Q: What are the target and the starting binder?

A: The target is an isochorismatase-like domain-containing protein from Alphaproteobacteria: MADSFRLDPDDIVYLFADLQPFLVRNSLTNPPRMIAAGAKALAETATLLGQPILFSVISEQGKQATHCPELAPFATGSNVHTRTVASPLMDRGLMNALSATRRRTLVLCGYSVEAVILFSALDALERDFRVIVALDACGARSARSEAAVLRRVERAGATVSSVIAVVMGCLPDFTSAQGRAGFDIVHELMAMNPSDAPE

The starting design is a 78-residue minibinder: MSSAEELEELEEEAREIARENRERIAAGEKADISGYYALRYRKMRVYRLLGSPTVDKEKAEKLIKEIEDLMEEIEKAR

Here is the predicted structure of the unmutated complex.
């Protein structure tokens, strides 16, 4: 069972963690725009294929959380869980929503690798999820701590992967309407240059 | 909700987003990038419906083209 390298698109749930502008702008290892673009590609793929999406957020100075503009349309309200603890999976509402999906493969993205991604990965592994970290939709303050954390989650059994690997691994026949839409998602992401100005 | 009902809902939502953007432009404001992302989300929703055996495929494909034209309109107005 655990030996298959292939993704099962019908077993995937996505957790978008702390993709909030005031947090993401602090990333030094992956430009904030690249984090948001990678996460958008994942969210678009999930929407395209009918895969469940969950957002974990923290309040912003006592106010309601804001989402990166690229992701705001995918945060529909019922899939947003505000937490007051470090780990998203220690929030009862989010954990109940995860259980309700009946999915066993958790794709993680967000900021930071050093905290919310680490805790999400370890807690999900403890709960028998297959965990995939889509690293290029993540970021951190320090390359040193990022590398240490990635080694730690891999040792614990998580797979460190890429947005493109997840997206391409989920696509149906490339000649289908959904397959063509998925190729468009990948091409848009691959065309991005971290130094390009936003519109 | 049926595929037909969802498709009609998506069509109405896309046109509302376009209307709001055009009102912003008419008021002398710049086009809002949030409208572009909202249209893109809905384009993915329409592609999801193309996987359904009950969807009116010609109507869905026309809506995708319409959404793409609206997205381009926003891009040009930014």
């Amino acid at each position: 069972m655990a030996d298959s390298f292939r993704l099962d698109p019908d077993d995937i749930v996505y957790l978008f963690a702390d993709l909030q502008p005031f947090l993401v702008r602090n990333s030094l290892t992956n430009p904030p725009r690249m984090i948001a673009a990678g996460a958008k590609a994942l969210a678009e793929t999930a929407t395209l294929l009918g895969q469940p999406i969950l957002f974990s957020v923290i309040s912003e100075q006592g106010k309601q959380a804001t989402h990166c503009p690229e992701l705001a349309p995918f945060a529909t309200g019922s899939n947003v869980h505000t937490r007051t603890v470090a780990s998203p999976l220690m929030d009862r509402g989010l954990m109940n929503a995860l259980s309700a999906t009946r999915r066993r493969t958790l794709v993680l993205c967000g900021y930071s690798v050093e905290a919310v991604i680490l805790f999400s990965a370890l807690d999900a592994l403890e709960r028998d999820f297959r965990v995939i970290v889509a690293l290029d939709a993540c970021g951190a303050r320090s390359a040193r701590s990022e590398a240490a954390v990635l080694r730690r989650v891999e040792r614990a059994g998580a797979t460190v992967s890429s947005v493109i690997a997840v997206v391409m691994g989920c696509l149906p026949d490339f000649t289908s309407a959904q397959g063509r839409a998925g190729f468009d998602i990948v091409h848009e992401l691959m065309a991005m240059n971290p130094s390009d100005a936003p519109e | 909700m049926s595929s037909a009902e969802e498709l009609e809902e998506l069509e109405e939502e896309a046109r509302e987003i376009a209307r709001e953007n055009r009102e912003r432009i008419a008021a002398g404001e710049k086009a809002d990038i949030s409208g572009y992302y909202a249209l893109r989300y809905r384009k993915m929703r329409v592609y999801r419906l193309l996987g359904s055996p009950t969807v009116d495929k010609e109507k869905a494909e026309k809506l995708i083209k319409e959404i793409e034209d609206l997205m381009e309109e926003i891009e040009k107005a930014r």

Q: Where do they meet?

A: The binder's second helix lies across a mostly helical target surface that includes Lys40 to Gly50, Pro69 to Phe74, and Ala177 to Glu188. All structures and binding outcomes here are computed, and none has been measured.

Q: What is the expected outcome of the binder mutations K30A+Y37F+Y41I+M44Y?

A: Binding is likely much weaker. Binder Phe37 keeps target Pro73 but loses Lys40, Pro69 and Glu70. Binder Ile41 loses target Thr47, while binder Tyr44 adds target Leu48 and Ala181. Salt bridges to target Asp184 vanish, and binder position 30 has no steady contact either way. No single mutation can be blamed.

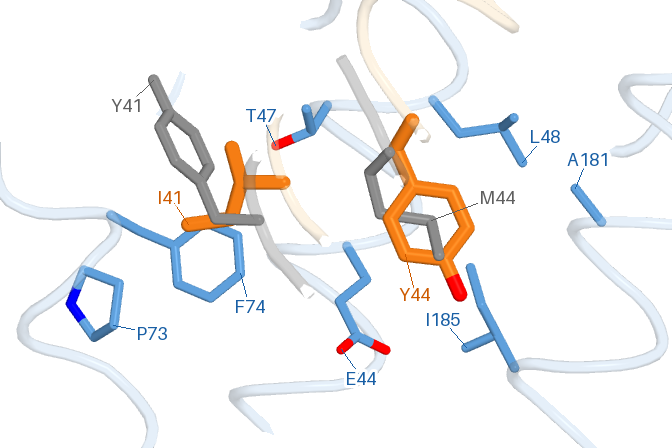
M44Y and Y41I near target Thr47, Leu48, Pro73 and Phe74, with old side chains gray, new ones orange and target residues blue. Only one of the repeated predictions is pictured each time, with dashes for its possible hydrogen bonds; some don't hold up in repeat predictions, and the text doesn't count them.

Q: Is G51A predicted to bind worse?

A: No, better, and it becomes the parent sequence. Binder residue 51 only grazes target Gln178 before and after, so contacts don't explain the gain. Alanine may steady the second helix better than flexible glycine.

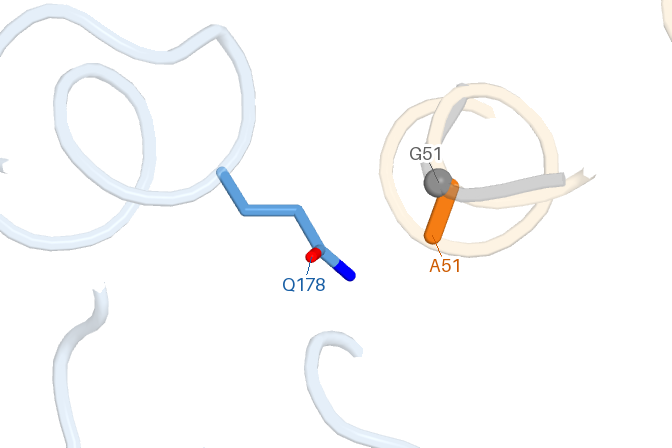
G51A beside target Gln178.

Q: Would A38N+Y41L+L70F+I74V be a gain or a loss?

A: A predicted gain, and all four mutations join the parent sequence. Binder Asn38 rests on target Pro73, which alanine hardly reached. Binder Leu41 keeps target Pro73 and Phe74 but releases Thr47. Binder positions 70 and 74, in the third helix, make no steady target contact. Elsewhere, binder Tyr36 meets target Glu188, binder Arg48 hydrogen-bonds to the backbone of target Leu49, and binder Glu61 pairs with target Arg180. The credit belongs to the set.

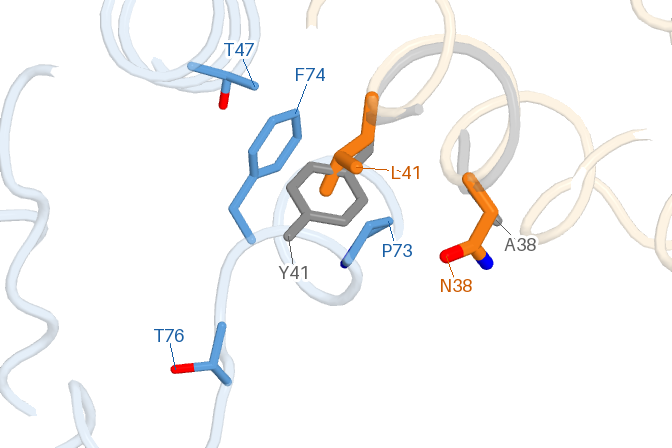
Y41L and A38N near target Thr47, Pro73 and Phe74.

Q: What verdict does L41I+K43N+R48Q+E61I get?

A: Strongly unfavourable in the prediction, with no reliable placement on the target. The step removes the charges that pair binder Lys43 with target Asp184 and binder Glu61 with target Arg180. It also replaces the binder's Leu41 and backbone-bonding Arg48, so the cause can't be isolated.

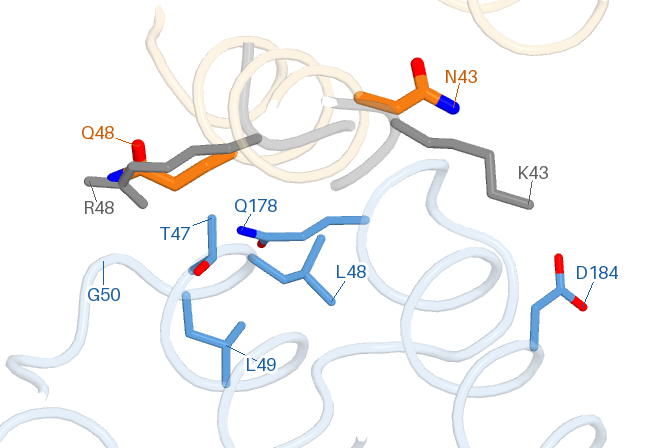
R48Q and K43N near target Leu48, Leu49, Gly50 and Asp184.

Q: Is Y47H a gain, a loss or neutral?

A: A large predicted loss. Binder Tyr47 covers target Ala177 and Ala181; histidine keeps Ala181 but trades Ala177 for Leu48. The salt bridge to target Arg180 also goes. A smaller, more polar ring probably suits this nonpolar patch less well.

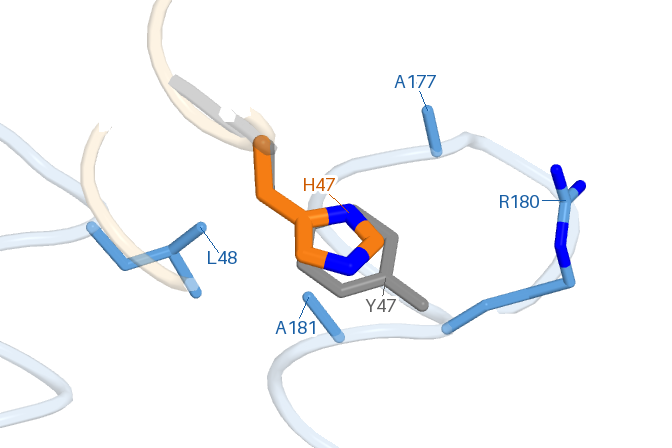
Y47H among target Leu48, Ala177, Arg180 and Ala181.

Q: How should R40H compare with the parent sequence?

A: Binding is likely impaired. Binder Arg40, though close to the positive target Lys40, forms salt bridges with target Glu44, Asp184 and Glu188. Histidine hydrogen-bonds to target Lys40 and Glu44 but makes none of those bridges, probably being too short and mostly uncharged.

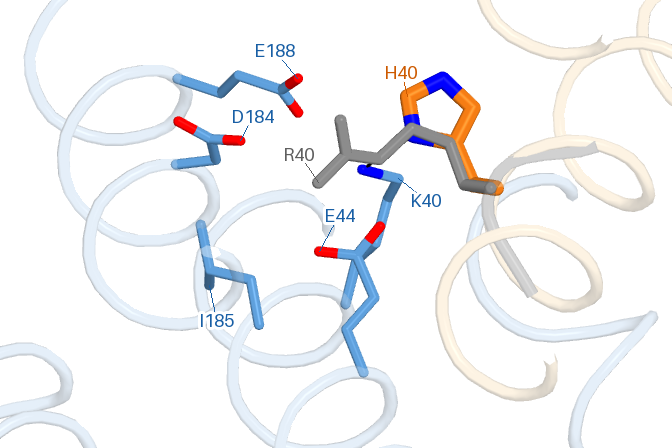
R40H near target Lys40, Glu44, Asp184 and Glu188.

Q: Is E61P expected to bind worse?

A: Yes, worse. Binder Glu61 reaches from the third helix to pair with target Arg180, whereas proline makes no steady contact. The hydrogen bond to target Leu49 goes too. Proline also disrupts helices, so lost charge may not be the only cause.

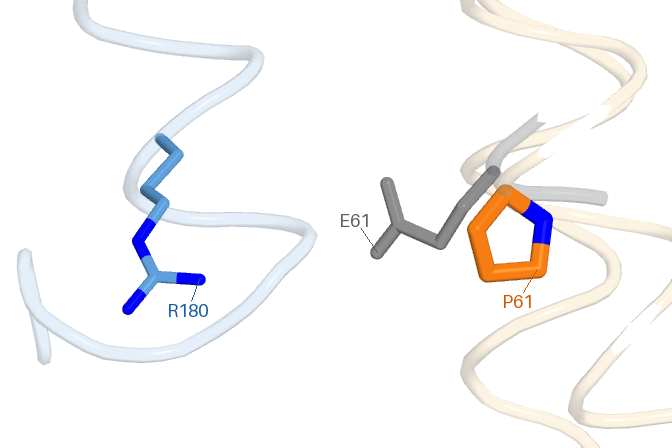
E61P opposite target Arg180.

Q: Would M44Y alone be a gain or a loss?

A: A large loss, as modelled. Binder Met44 sits among target Glu44, Thr47, Leu48 and Ile185. Tyrosine keeps these and adds Ala181, but binder Tyr36 loses target Glu188 and binder Arg40 stops packing against target Glu44. The rigid ring may displace neighbours where flexible methionine fits.

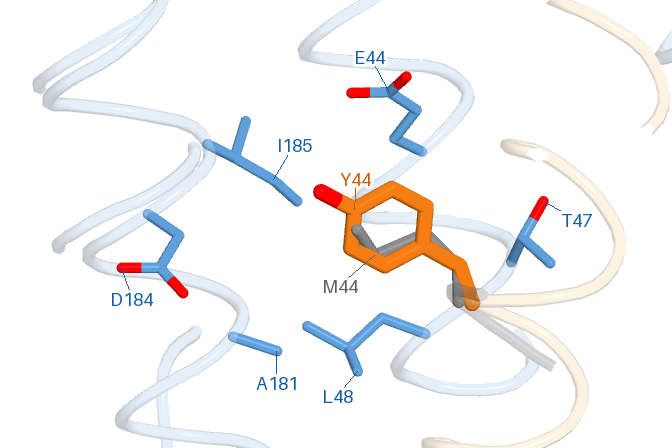
M44Y among target Glu44, Thr47, Leu48, Ala181 and Ile185.

Q: What is the verdict on Y37Q?

A: Very unfavourable; predicted binding falls sharply. Binder Tyr37 lies against target Lys40, Pro69, Glu70 and Pro73, while glutamine only brushes Lys40, Glu70 and Pro73. The broad ring seems to supply packing that a slim amide can't.

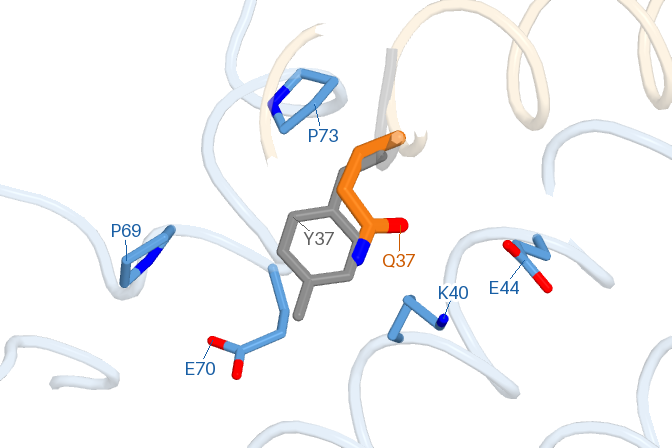
Y37Q near target Lys40, Pro69, Glu70 and Pro73.

Q: How would you label Y37H+N38Q+L41I+M44R?

A: A large predicted loss, without a dependable binding pose. The step changes the binder residues around target Pro73 and puts a charge at binder position 44, beside nonpolar target Leu48 and Ile185. Either could matter.

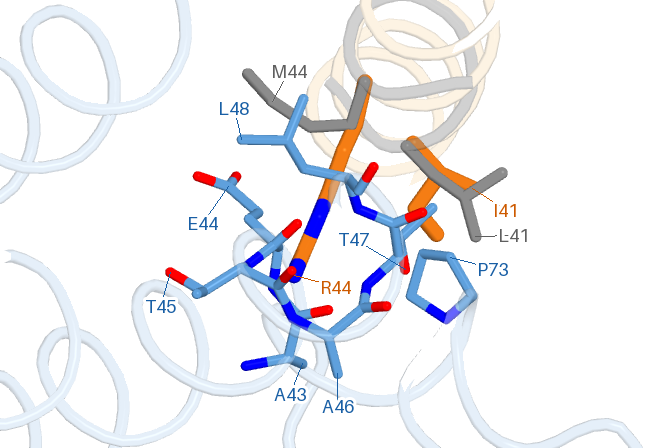
M44R and L41I laid onto the parent sequence's pose, near target Glu44, Thr47, Leu48 and Pro73.

Q: What outcome is expected from K43R?

A: Likely weaker binding. Both side chains at binder position 43 pair with target Asp184, so that contact doesn't explain it. Binder Tyr36 loses target Glu188 and binder Arg40 packs less against target Glu44, suggesting that the bulkier arginine unsettles its neighbours.

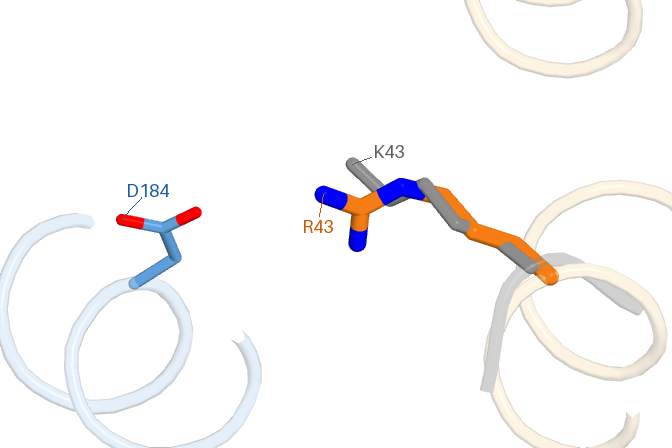
K43R beside target Asp184.

Q: Is R40N+L41N+R48K+A51L predicted to bind worse?

A: Yes, far worse, and its position on the target is uncertain. The binder loses the charge facing target Glu44, Asp184 and Glu188, and the leucine against target Pro73 and Phe74. The changes near target Leu49 and Gln178 may contribute as well.

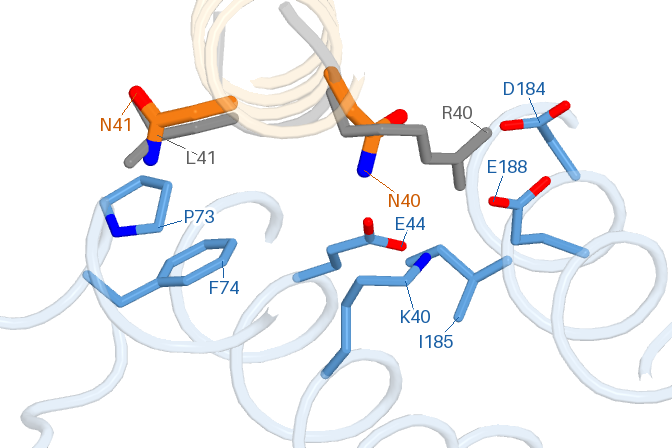
R40N and L41N laid onto the parent sequence's pose, near target Glu44, Pro73, Phe74, Asp184 and Glu188.

Q: Would Y36R+L41M+M44R+Y47R be a gain or a loss?

A: A heavy predicted loss, with no convincing complex. Arginines replace binder Tyr36, which hydrogen-bonds to target Glu188, and binder Met44 and Tyr47, which cover largely nonpolar surface. Burying those charges may be costly, though no mutation is tested separately.

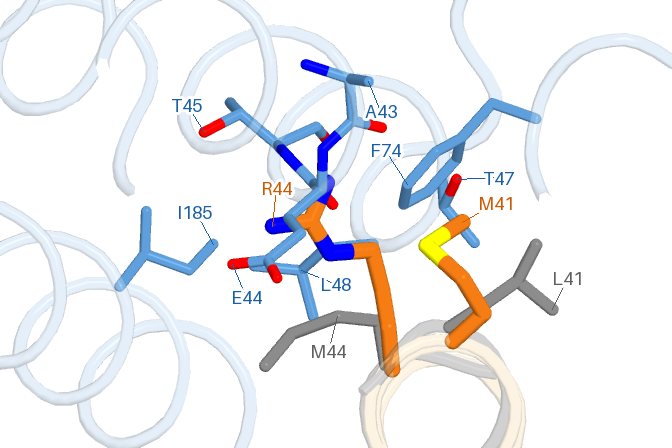
M44R and L41M laid onto the parent sequence's pose, near target Thr47, Leu48, Phe74 and Ile185.

Q: What verdict would you give R40K?

A: Unfavourable; modelled binding goes down. Binder Lys40 keeps the salt bridges to target Glu44, Asp184 and Glu188, but neither it nor binder Tyr36 packs against Glu188. Contacts with target Arg180 and the Leu49 backbone also go. Arginine's broad, flat tip apparently offers more than charge.

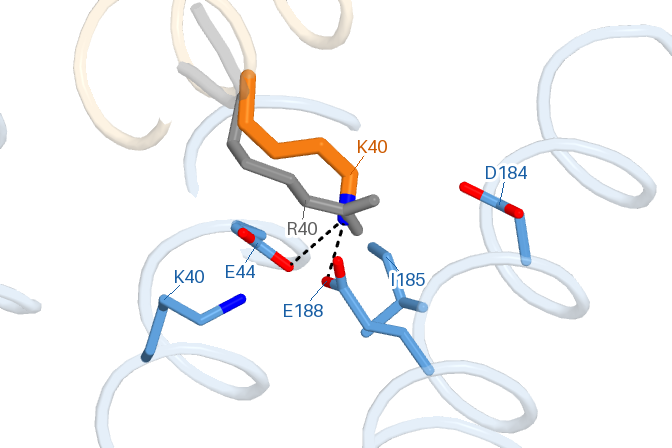
R40K near target Glu44, Asp184 and Glu188.

Q: Is Y37K+M44Y+L50V+A51H a gain, a loss or neutral?

A: A large computed loss, with no trustworthy pose. It removes the binder's Tyr37 ring and repeats M44Y, which is harmful alone in the predictions. Shortening binder Leu50 against target Ala177 and enlarging binder Ala51 near target Gln178 have unknown shares.

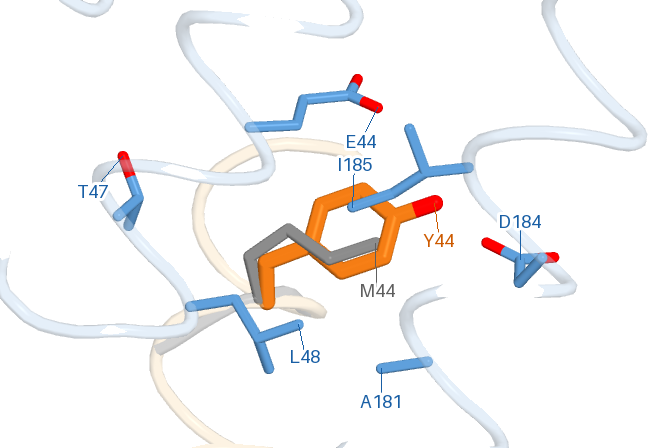
M44Y laid onto the parent sequence's pose, among target Glu44, Thr47, Leu48 and Ile185.

Q: How is R40Q expected to fare?

A: Likely worse than the parent sequence. Binder Gln40 hydrogen-bonds to target Lys40, Glu44 and Glu188 but forms no salt bridges, and binder Lys43 and Glu61 lose theirs. With histidine and lysine also falling short, this position seems to need both arginine's charge and its shape.

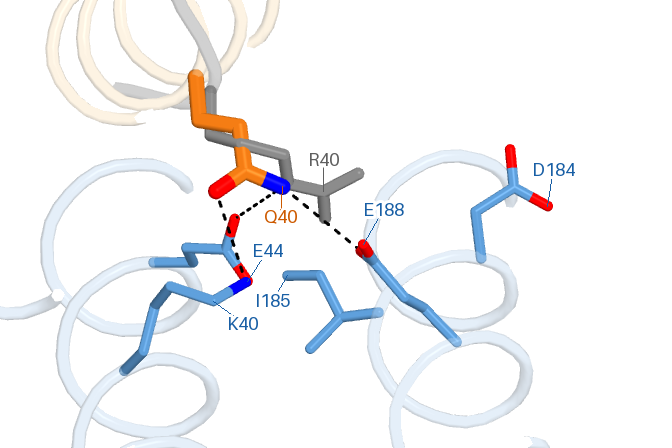
R40Q near target Lys40, Glu44, Asp184 and Glu188.

Q: Is Y37F+N38L+L41I+K43D predicted to bind worse?

A: Yes, much worse, and it finds no well-defined placement. Binder Asp43 would face the like-charged target Asp184, while the other mutations reshape the packing around target Pro73. Repulsion is plausible but isn't isolated.

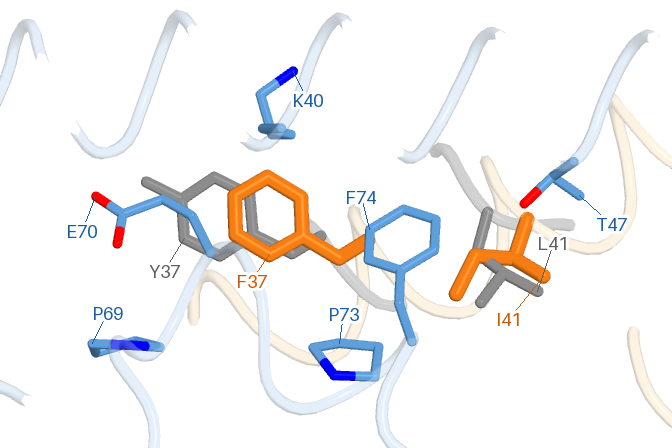
Y37F and L41I near target Lys40, Pro69, Pro73 and Phe74.

Q: Which design is best overall?

A: The one carrying A38N+Y41L+G51A+L70F+I74V, which has a confidently modelled interface and is predicted to bind far better than the start: MSSAEELEELEEEAREIARENRERIAAGEKADISGYYNLRLRKMRVYRLLASPTVDKEKAEKLIKEIEDFMEEVEKAR

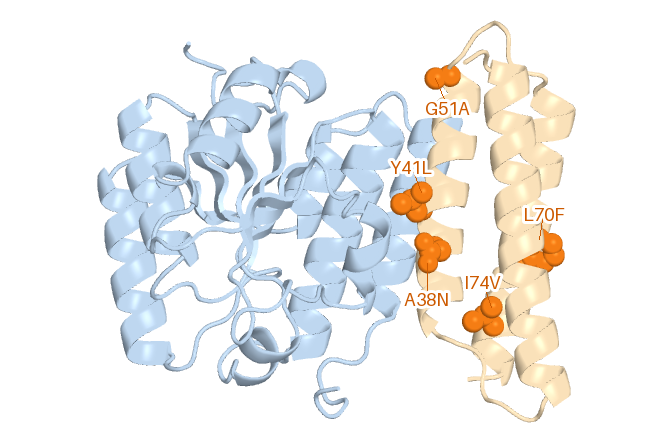
The final complex, with the target pale blue, the binder pale orange and side chains that differ from the start as orange spheres.

Q: What does this target want from a binder?

A: The predictions favor a helix with closely fitted packing: binder Tyr37 over target Pro69 and Pro73, flexible binder Met44 against target Leu48 and Ile185, and binder Tyr47 over target Ala177 and Ala181. Single substitutions at these positions cost the most.

They also favor matched charges, with binder Arg40 in the target's Glu44, Asp184 and Glu188 cluster, binder Lys43 at target Asp184, and binder Glu61 at target Arg180. Alanine is preferred to glycine at binder position 51. Binder Asn38 and Leu41 suit the target's Pro73 and Phe74 patch, though they are supported only as part of a group.

In the binder, the predictions argue against smaller polar residues at 37 or 47, tyrosine at 44 and proline at 61. Even exchanging lysine and arginine at 40 or 43 lowers predicted binding.